Target, a peptidoglycan binding-like domain-containing protein from Streptomyces: MRFNPTALKAAAVATLAAATLGGALAAPASAAPGVPTISVGSKSTHGVWCVQKAVNNWAERTGHGRPLGEDGVFGAGTKAWVVKFQVASGLNNDGKVGPQTGKSILDNAGGYRNYCWTYVPSPN

Starting design, a 94-residue minibinder: MSERARELVEEFLRILEEMVDMSEEEQRERLEEIKEIARREGLDKFKEAMKEVGRRLQRKVDEVGKRDPEKKARLGRVLFKFIDVYMEVERELQ

Structure prediction before any mutation:
């Protein structure tokens, strides 16, 4: 693991934007492996947005259109669609985005994969 | 995966793939067949098999979608019916 094998994979992204790491607080947010589970009531607005984006991308790819508002608010509607996404992904379908679901979220984030990597829990 | 669960995966996939070209009424009958099998086998065996069914059916949707948008749409609808049955049976057998 390059600069932080378990906790700081987001640092690689921030490094491209902040070459002055020696004197700056340019270190990214907590690393994705240490990112908390995202579920109903989560205040991680960026993480929830990423979940909604990826679930919408999956649903659209599968012929359903985009069922969720991408508003960064993890409510009952988002939970219901995370459950559906988990079933189709062969995951435990508890409606919570832990590291295993997070990996599948990132795989469905499209062009936002690098952005979402910072905010979505995933395995190393 | 157990040998029994692997047999169930193949059975469920056969049913679901055959449904693609069936009427709505025929599809409902085949989905009831899946539910009856699940009741006989029990929750643990059902969930073991159905996690793999989900992955393989989604992969089929993606593969077909590269070449045949209309068939992709039909298979996608079958996938969503599978999801609904999965969730219904899980609630019933818990």
């Amino acid at each position: 693991m390059r600069f932080n094998p378990t906790a700081l994979k987001a640092a690689a992204v921030a490094t491209l934007a902040a070459a002055t790491l020696g004197g700056a607080l340019a270190a990214p947010a907590s690393a994705a492996p240490g990112v908390p589970t995202i579920s109903v009531g989560s205040k991680s607005t960026h993480g929830v947005w990423c979940v909604q984006k990826a679930v919408n991308n999956w649903a659209e790819r599968t012929g359903h259109g985009r069922p969720l508002g991408e508003d960064g608010v993890f409510g009952a509607g988002t939970k219901a669609w995370v459950v559906k996404f988990q079933v189709a992904s062969g995951l435990n379908n508890d409606g919570k985005v832990g590291p295993q679901t997070g990996k599948s979220i990132l795989d469905n984030a499209g062009g936002y994969r690098n952005y979402c990597w910072t905010y979505v829990p995933s395995p190393n | 995966m157990s040998e029994r669960a692997r047999e169930l995966v193949e059975e469920f996939l056969r049913i679901l793939e055959e449904m693609v070209d069936m009427s709505e009424e025929e599809q409902r009958e085949r989905l009831e067949e899946i539910k009856e099998i699940a009741r006989r086998e029990g929750l643990d065996k059902f969930k073991e098999a159905m996690k793999e069914v989900g992955r393989r059916l989604q992969r089929k949707v993606d593969e077909v979608g590269k070449r045949d948008p209309e068939k992709k749409a039909r298979l996608g609808r079958v996938l969503f019916k599978f999801i609904d049955v999965y969730m219904e049976v899980e609630r019933e057998l818990q």

The site on the target includes the helical residues W58, R61 and T62, a second helical stretch from W81 to S89, and the loop residues H64 and G90 to N93. The binder faces it with helices 3 and 4. Every structure and every verdict on binding here comes from computation, not measurement.

The first design carries G54->A in helix 3 and I83->V in helix 4, and it ranks better than the start. Binder G54 only grazes target V87 and A88, whereas alanine packs against A88. Binder I83 rests on target W58, K84 and V87, and the shorter valine trades W58 for A88. Binder M87 also reaches target V87, though binder K51 and R55 lose their hydrogen bonds. A closer fit around target A88 may explain the gain, but neither mutation can be credited alone. Both are carried forward.

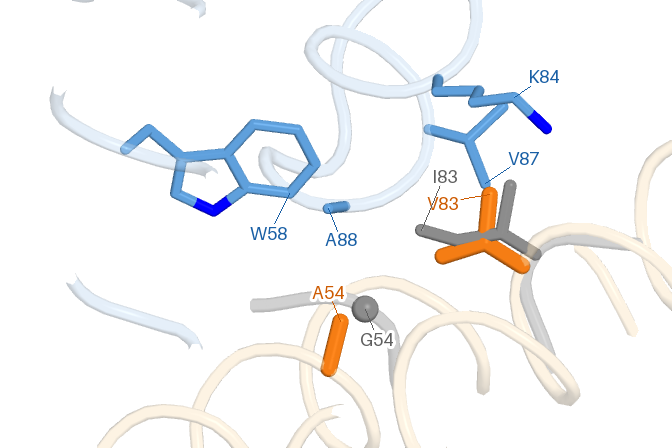
G54->A and I83->V, with old side chains in gray, new ones in orange, and target W58, K84, V87 and A88 in blue. Each close-up shows one of several predicted models, with close polar atoms joined by dashes; the text follows the consensus of the predictions, so the two can differ.

With V61->L in helix 3, the binder ranks far worse than the best design so far. Valine sits against target T62, but the larger leucine hardly meets it. Binder Q58 loses its hydrogen bonds to target W58 and T62, and binder D62 its salt bridge to target R61, although binder K51 regains its bond to target N92. Leucine's shape probably unsettles the neighboring polar contacts, and valine stays.

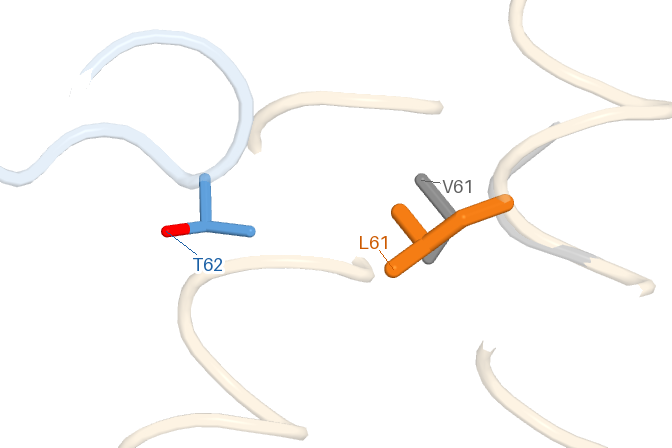
V61->L beside target T62, with the old binder laid onto the new pose.

Pairing M50->L with K51->S, both in helix 3, gives a large predicted loss. Beforehand, binder M50 lies against target V87 and binder K51 against target G90. The variant cannot be placed reliably on the target, so its contacts are unknown. Shorter side chains might fall short of these partners, but either mutation could be responsible, and neither is kept.

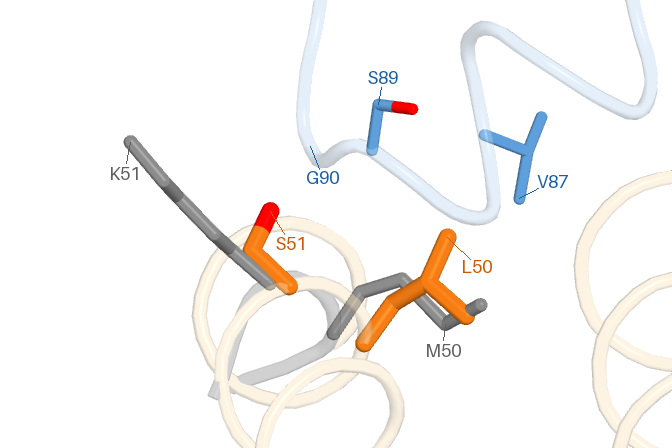
M50->L and K51->S near target V87, S89 and G90, with the variant laid onto the earlier pose.

E90->D, in helix 4, is computed to be strongly unfavorable. Binder E90 makes a hydrogen bond to target N93, while aspartate only brushes that residue. The charge is unchanged and the side chain is one methylene shorter, which suggests that reach matters here. The binder keeps its glutamate.

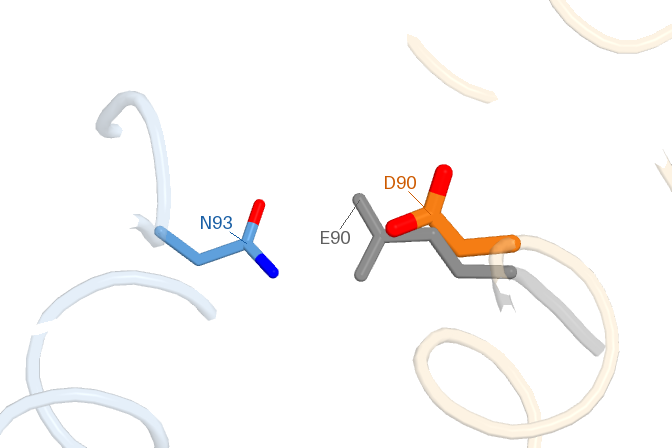
E90->D next to target N93.

At the same position, E90->R is predicted to bind far worse than the best design so far. Arginine preserves the hydrogen bond to target N93, but binder M87 loses its packing against target V87. Reaching the asparagine is evidently not enough. The reversed charge or extra bulk may be costly, though the contacts do little to explain so large a drop. Glutamate again stays.

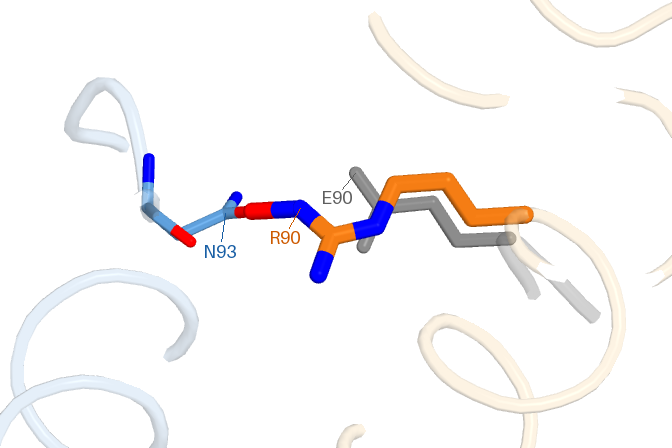
E90->R next to target N93.

The next design makes F80->S in helix 4 and ranks far worse. In the best design so far, binder F80 nestles among target W58, A59, T62, H64 and W81, a patch rich in aromatic rings. With serine, no dependable binding arrangement emerges. A small hydroxyl side chain presumably leaves bare the surface that the phenyl ring covers, and the mutation is dropped.

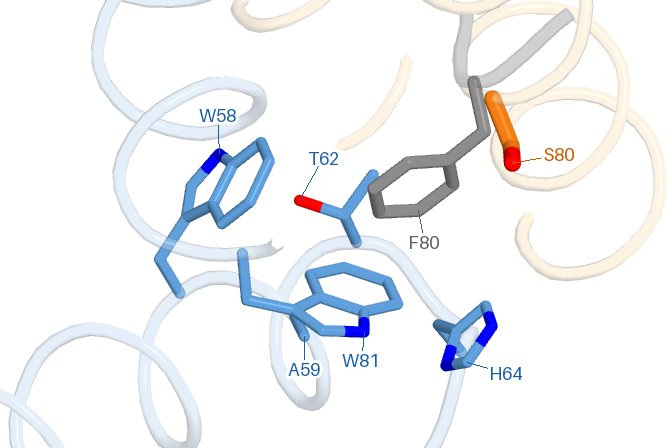
F80->S among target W58, A59, T62, H64 and W81, with the variant overlaid on the earlier pose.

K51->P brings a large predicted loss. Binder K51 lies against target G90, and the proline variant has no well-defined position on the target. Proline lacks both the long side chain and the backbone amide hydrogen that a helix uses, so it may distort helix 3 as well as remove a contact. Lysine is retained.

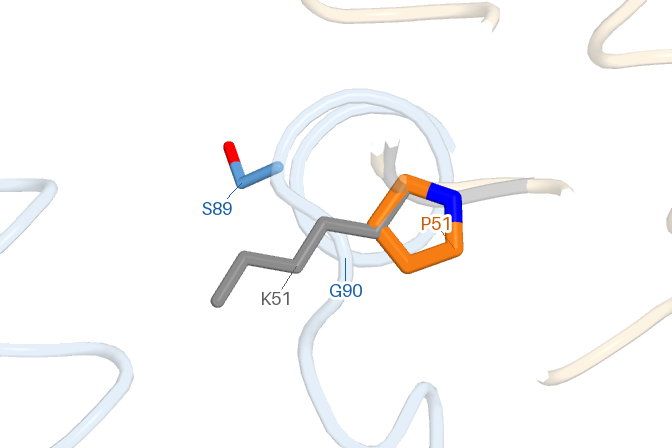
K51->P near target S89 and G90, shown on the earlier design's pose.

Together, F80->Y and E90->Y in helix 4 are computed to be highly unfavorable. The original residues cover the target's aromatic patch and bond to target N93, respectively, while the variant's placement is too uncertain to read. An added hydroxyl might fit poorly at binder position 80. However, other changes at position 90 are costly by themselves, so the result says little about either tyrosine alone. Both are discarded.

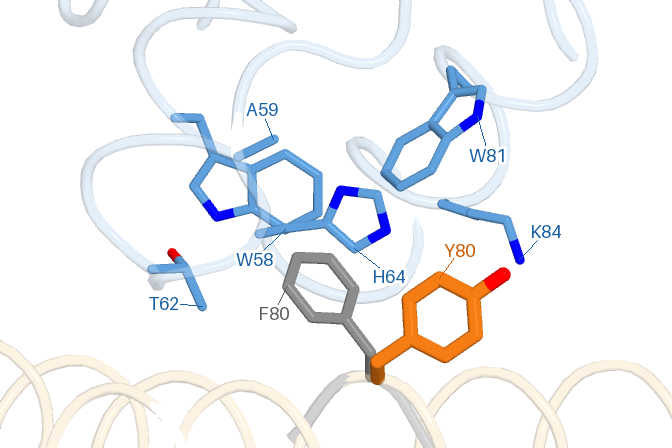
F80->Y on the earlier pose, with target W58, A59, T62, H64, W81 and K84.

With F82->Q in helix 4, the design is predicted to bind better. In the best design so far, binder F82 has no consistent contact with the target, and glutamine only skims target V87. The main differences lie elsewhere: binder K51 and R55 recover their hydrogen bonds to target N92 and the G90 backbone, and binder L79 settles against target T62, while binder M50 and M87 leave target V87. The benefit therefore seems indirect, perhaps a small reseating once the bulky ring is gone. This becomes the best design so far, carrying A54, Q82 and V83.

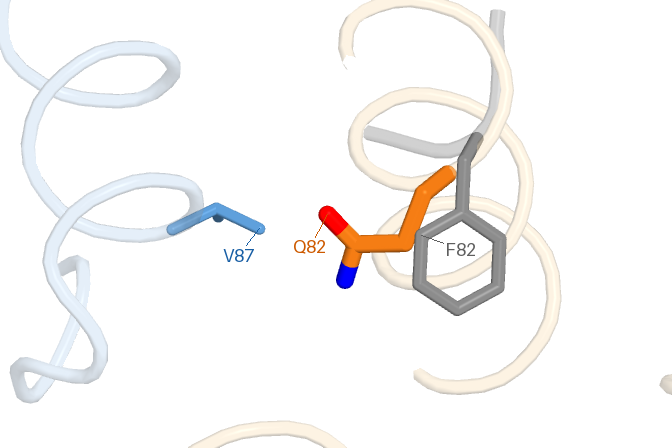
F82->Q beside target V87.

Combining F80->D and V83->L in helix 4 yields a design that ranks far worse. Before the change, binder F80 contacts target W58, T62, H64 and W81, and binder V83 contacts target K84, V87 and A88. No trustworthy complex is predicted afterward. Burying a carboxylate among aromatic rings is likely expensive, and leucine may fit differently from valine, but the effects cannot be separated. Neither mutation goes forward.

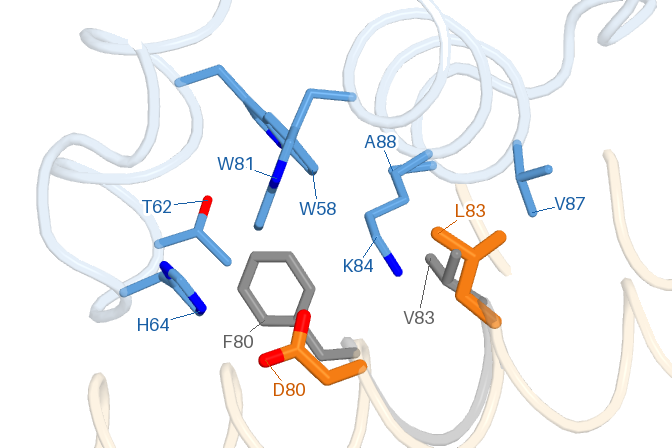
F80->D and V83->L on the earlier pose, with target W58, T62, H64, W81, K84, V87 and A88.

A54->D, in helix 3, is predicted to bind much worse. The methyl group of binder A54 rests on target A88, whereas the aspartate variant finds no clear placement. This close, nonpolar contact probably offers too little room and too little water for a charged group. Alanine remains.

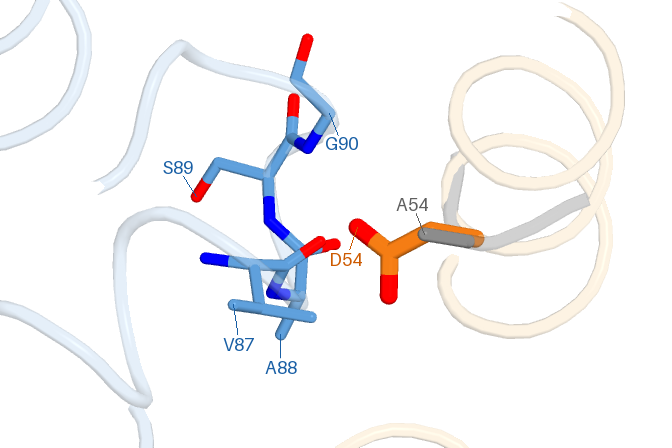
A54->D near target V87, A88, S89 and G90, with the variant laid onto the earlier pose.

For K51->F, the result is a large predicted loss. Binder K51 packs against target G90 and hydrogen bonds to N92. Phenylalanine touches target G90 and L91 but cannot make that bond, and binder R55 also loses its bond to the target G90 backbone. Even with binder M87 back against target V87, added packing seems a poor exchange for polar contacts along this loop. Lysine stays.

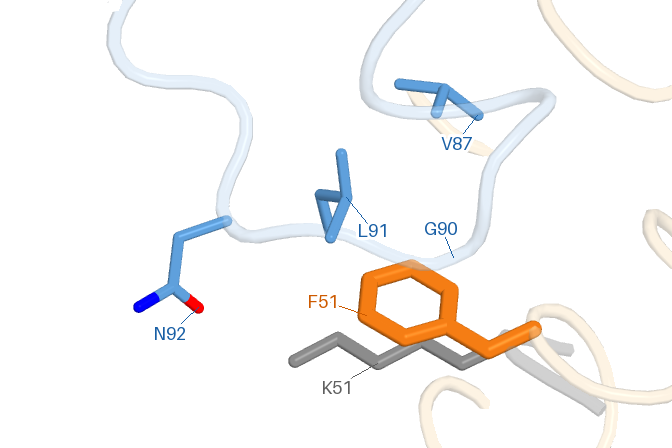
K51->F with target V87, G90, L91 and N92.

F80->Q ranks worse than the best design so far. Glutamine still lies against target W58 and H64 and forms a hydrogen bond to T62, but it gives up phenylalanine's contact with W81. Binder Q58 and V61 lose their hold on target T62, and binder K72 its bond to the target R61 backbone, while binder M87 gains target V87. Glutamine appears long enough to replace only part of the ring, and it is not adopted.

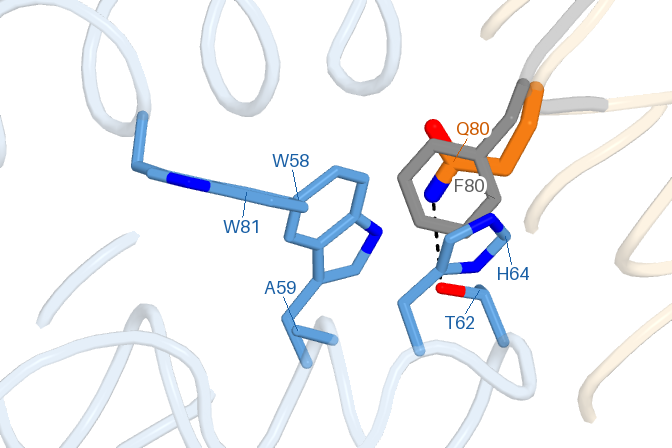
F80->Q among target W58, A59, T62, H64 and W81.

D62->Q in helix 3 and F80->N in helix 4 together are computed to be very unfavorable. The salt bridge from binder D62 to target R61 gives way to a glancing contact. Binder N80 bonds to target H64 and the T62 backbone but leaves the tryptophans that F80 covers. Binder Q58, V61 and K72 also lose contacts at target T62 and R61. Lost charge pairing and lost aromatic packing may both contribute, and the pair is set aside.

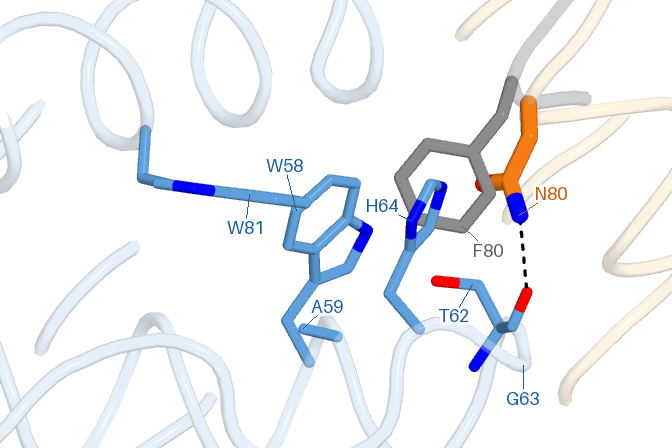
F80->N with target W58, A59, T62, G63, H64 and W81.

Making Q58->E in helix 3 produces a steep predicted loss. Binder Q58 hydrogen bonds to target W58 and T62, while glutamate makes only faint contact with target A88 and S89. Binder V61 and L79 come off target T62, and binder K72 loses its backbone bond to target R61 and sits near that residue's like charge. The position seems to suit a neutral group that can both donate and accept hydrogen bonds. Glutamine is kept.

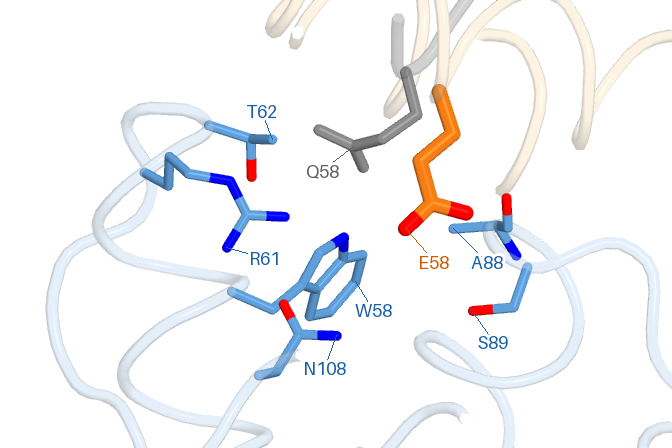
Q58->E with target W58, R61, T62, A88, S89 and N108.

A design with A54->P and D62->N, both in helix 3, ranks far worse. The binder shifts on the target, so that position 54 meets target G111 and Y112 instead of A88. Binder N62 has no lasting contact in place of the salt bridge to target R61, binder K51 leaves target G90 and N92, and binder Q58 loses its bond to target W58. Helix distortion, the missing charge or both could cause the shift. Neither mutation is retained.

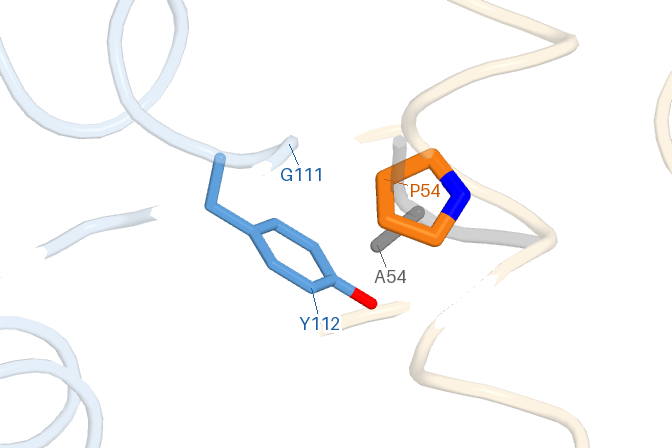
A54->P beside target G111 and Y112, with the old binder laid onto the new pose.

The binder mutation V83->A is predicted to bind far worse. Valine spans target K84, V87 and A88, but alanine reaches only V87. Binder L79, F80 and M87 pick up contacts along that stretch, while binder Q58 and L79 lose theirs with target T62. The neighbors may be moving to fill a gap at the expense of other contacts. Valine stays.

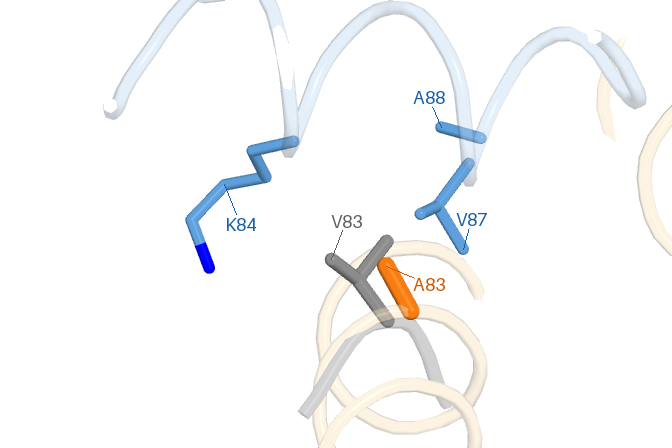
Binder V83->A against target K84, V87 and A88.

Q58->H is computed to be unfavorable. Like glutamine, histidine hydrogen bonds to target W58, and it also packs against that ring, but it bonds to the target A88 backbone in place of T62. Binder V61 and F80 lose their packing with target T62, and binder D84 its salt bridge to target K84. The rigid ring probably supplies suitable chemistry in a less suitable geometry, and glutamine remains.

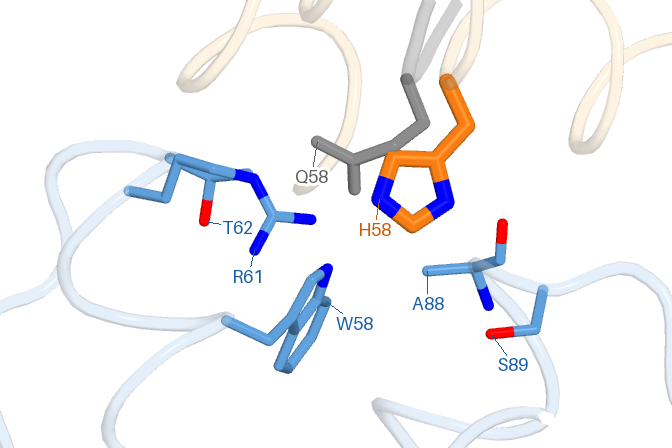
Q58->H with target W58, R61, T62, A88 and S89.

The best design overall carries G54->A, F82->Q and I83->V. It ranks far better than the start, and its interface is predicted with confidence.

Final design: MSERARELVEEFLRILEEMVDMSEEEQRERLEEIKEIARREGLDKFKEAMKEVARRLQRKVDEVGKRDPEKKARLGRVLFKQVDVYMEVERELQ

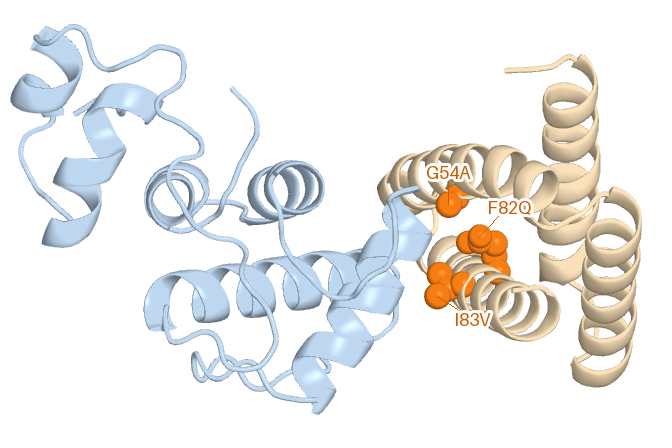
The whole final complex, with the target in pale blue, the binder in pale orange and the side chains that differ from the start as orange spheres.

The predictions favor a binder with a closely fitted nonpolar center. Phenylalanine at binder position 80 covers target W58, T62, H64 and W81, while alanine at 54 and valine at 83, introduced together, fit the target helix around A88. Binder position 61 prefers valine to leucine against target T62, and position 82, at the margin, does better with glutamine than phenylalanine.

Around that center, the predictions favor polar side chains of matching reach and charge: binder Q58 for target W58 and T62, binder K51 and R55 for target N92 and the G90 backbone, and binder E90 for target N93. Binder D62 and D84 pair with target R61 and K84, though neither is tested alone. The changes to avoid are polar replacements for binder F80, a negative charge at 54 or 58, shrinking 83 to alanine, shortening E90 or reversing its charge, proline in helix 3, and trading the hydrogen bonds at the target's loop for extra hydrophobic bulk.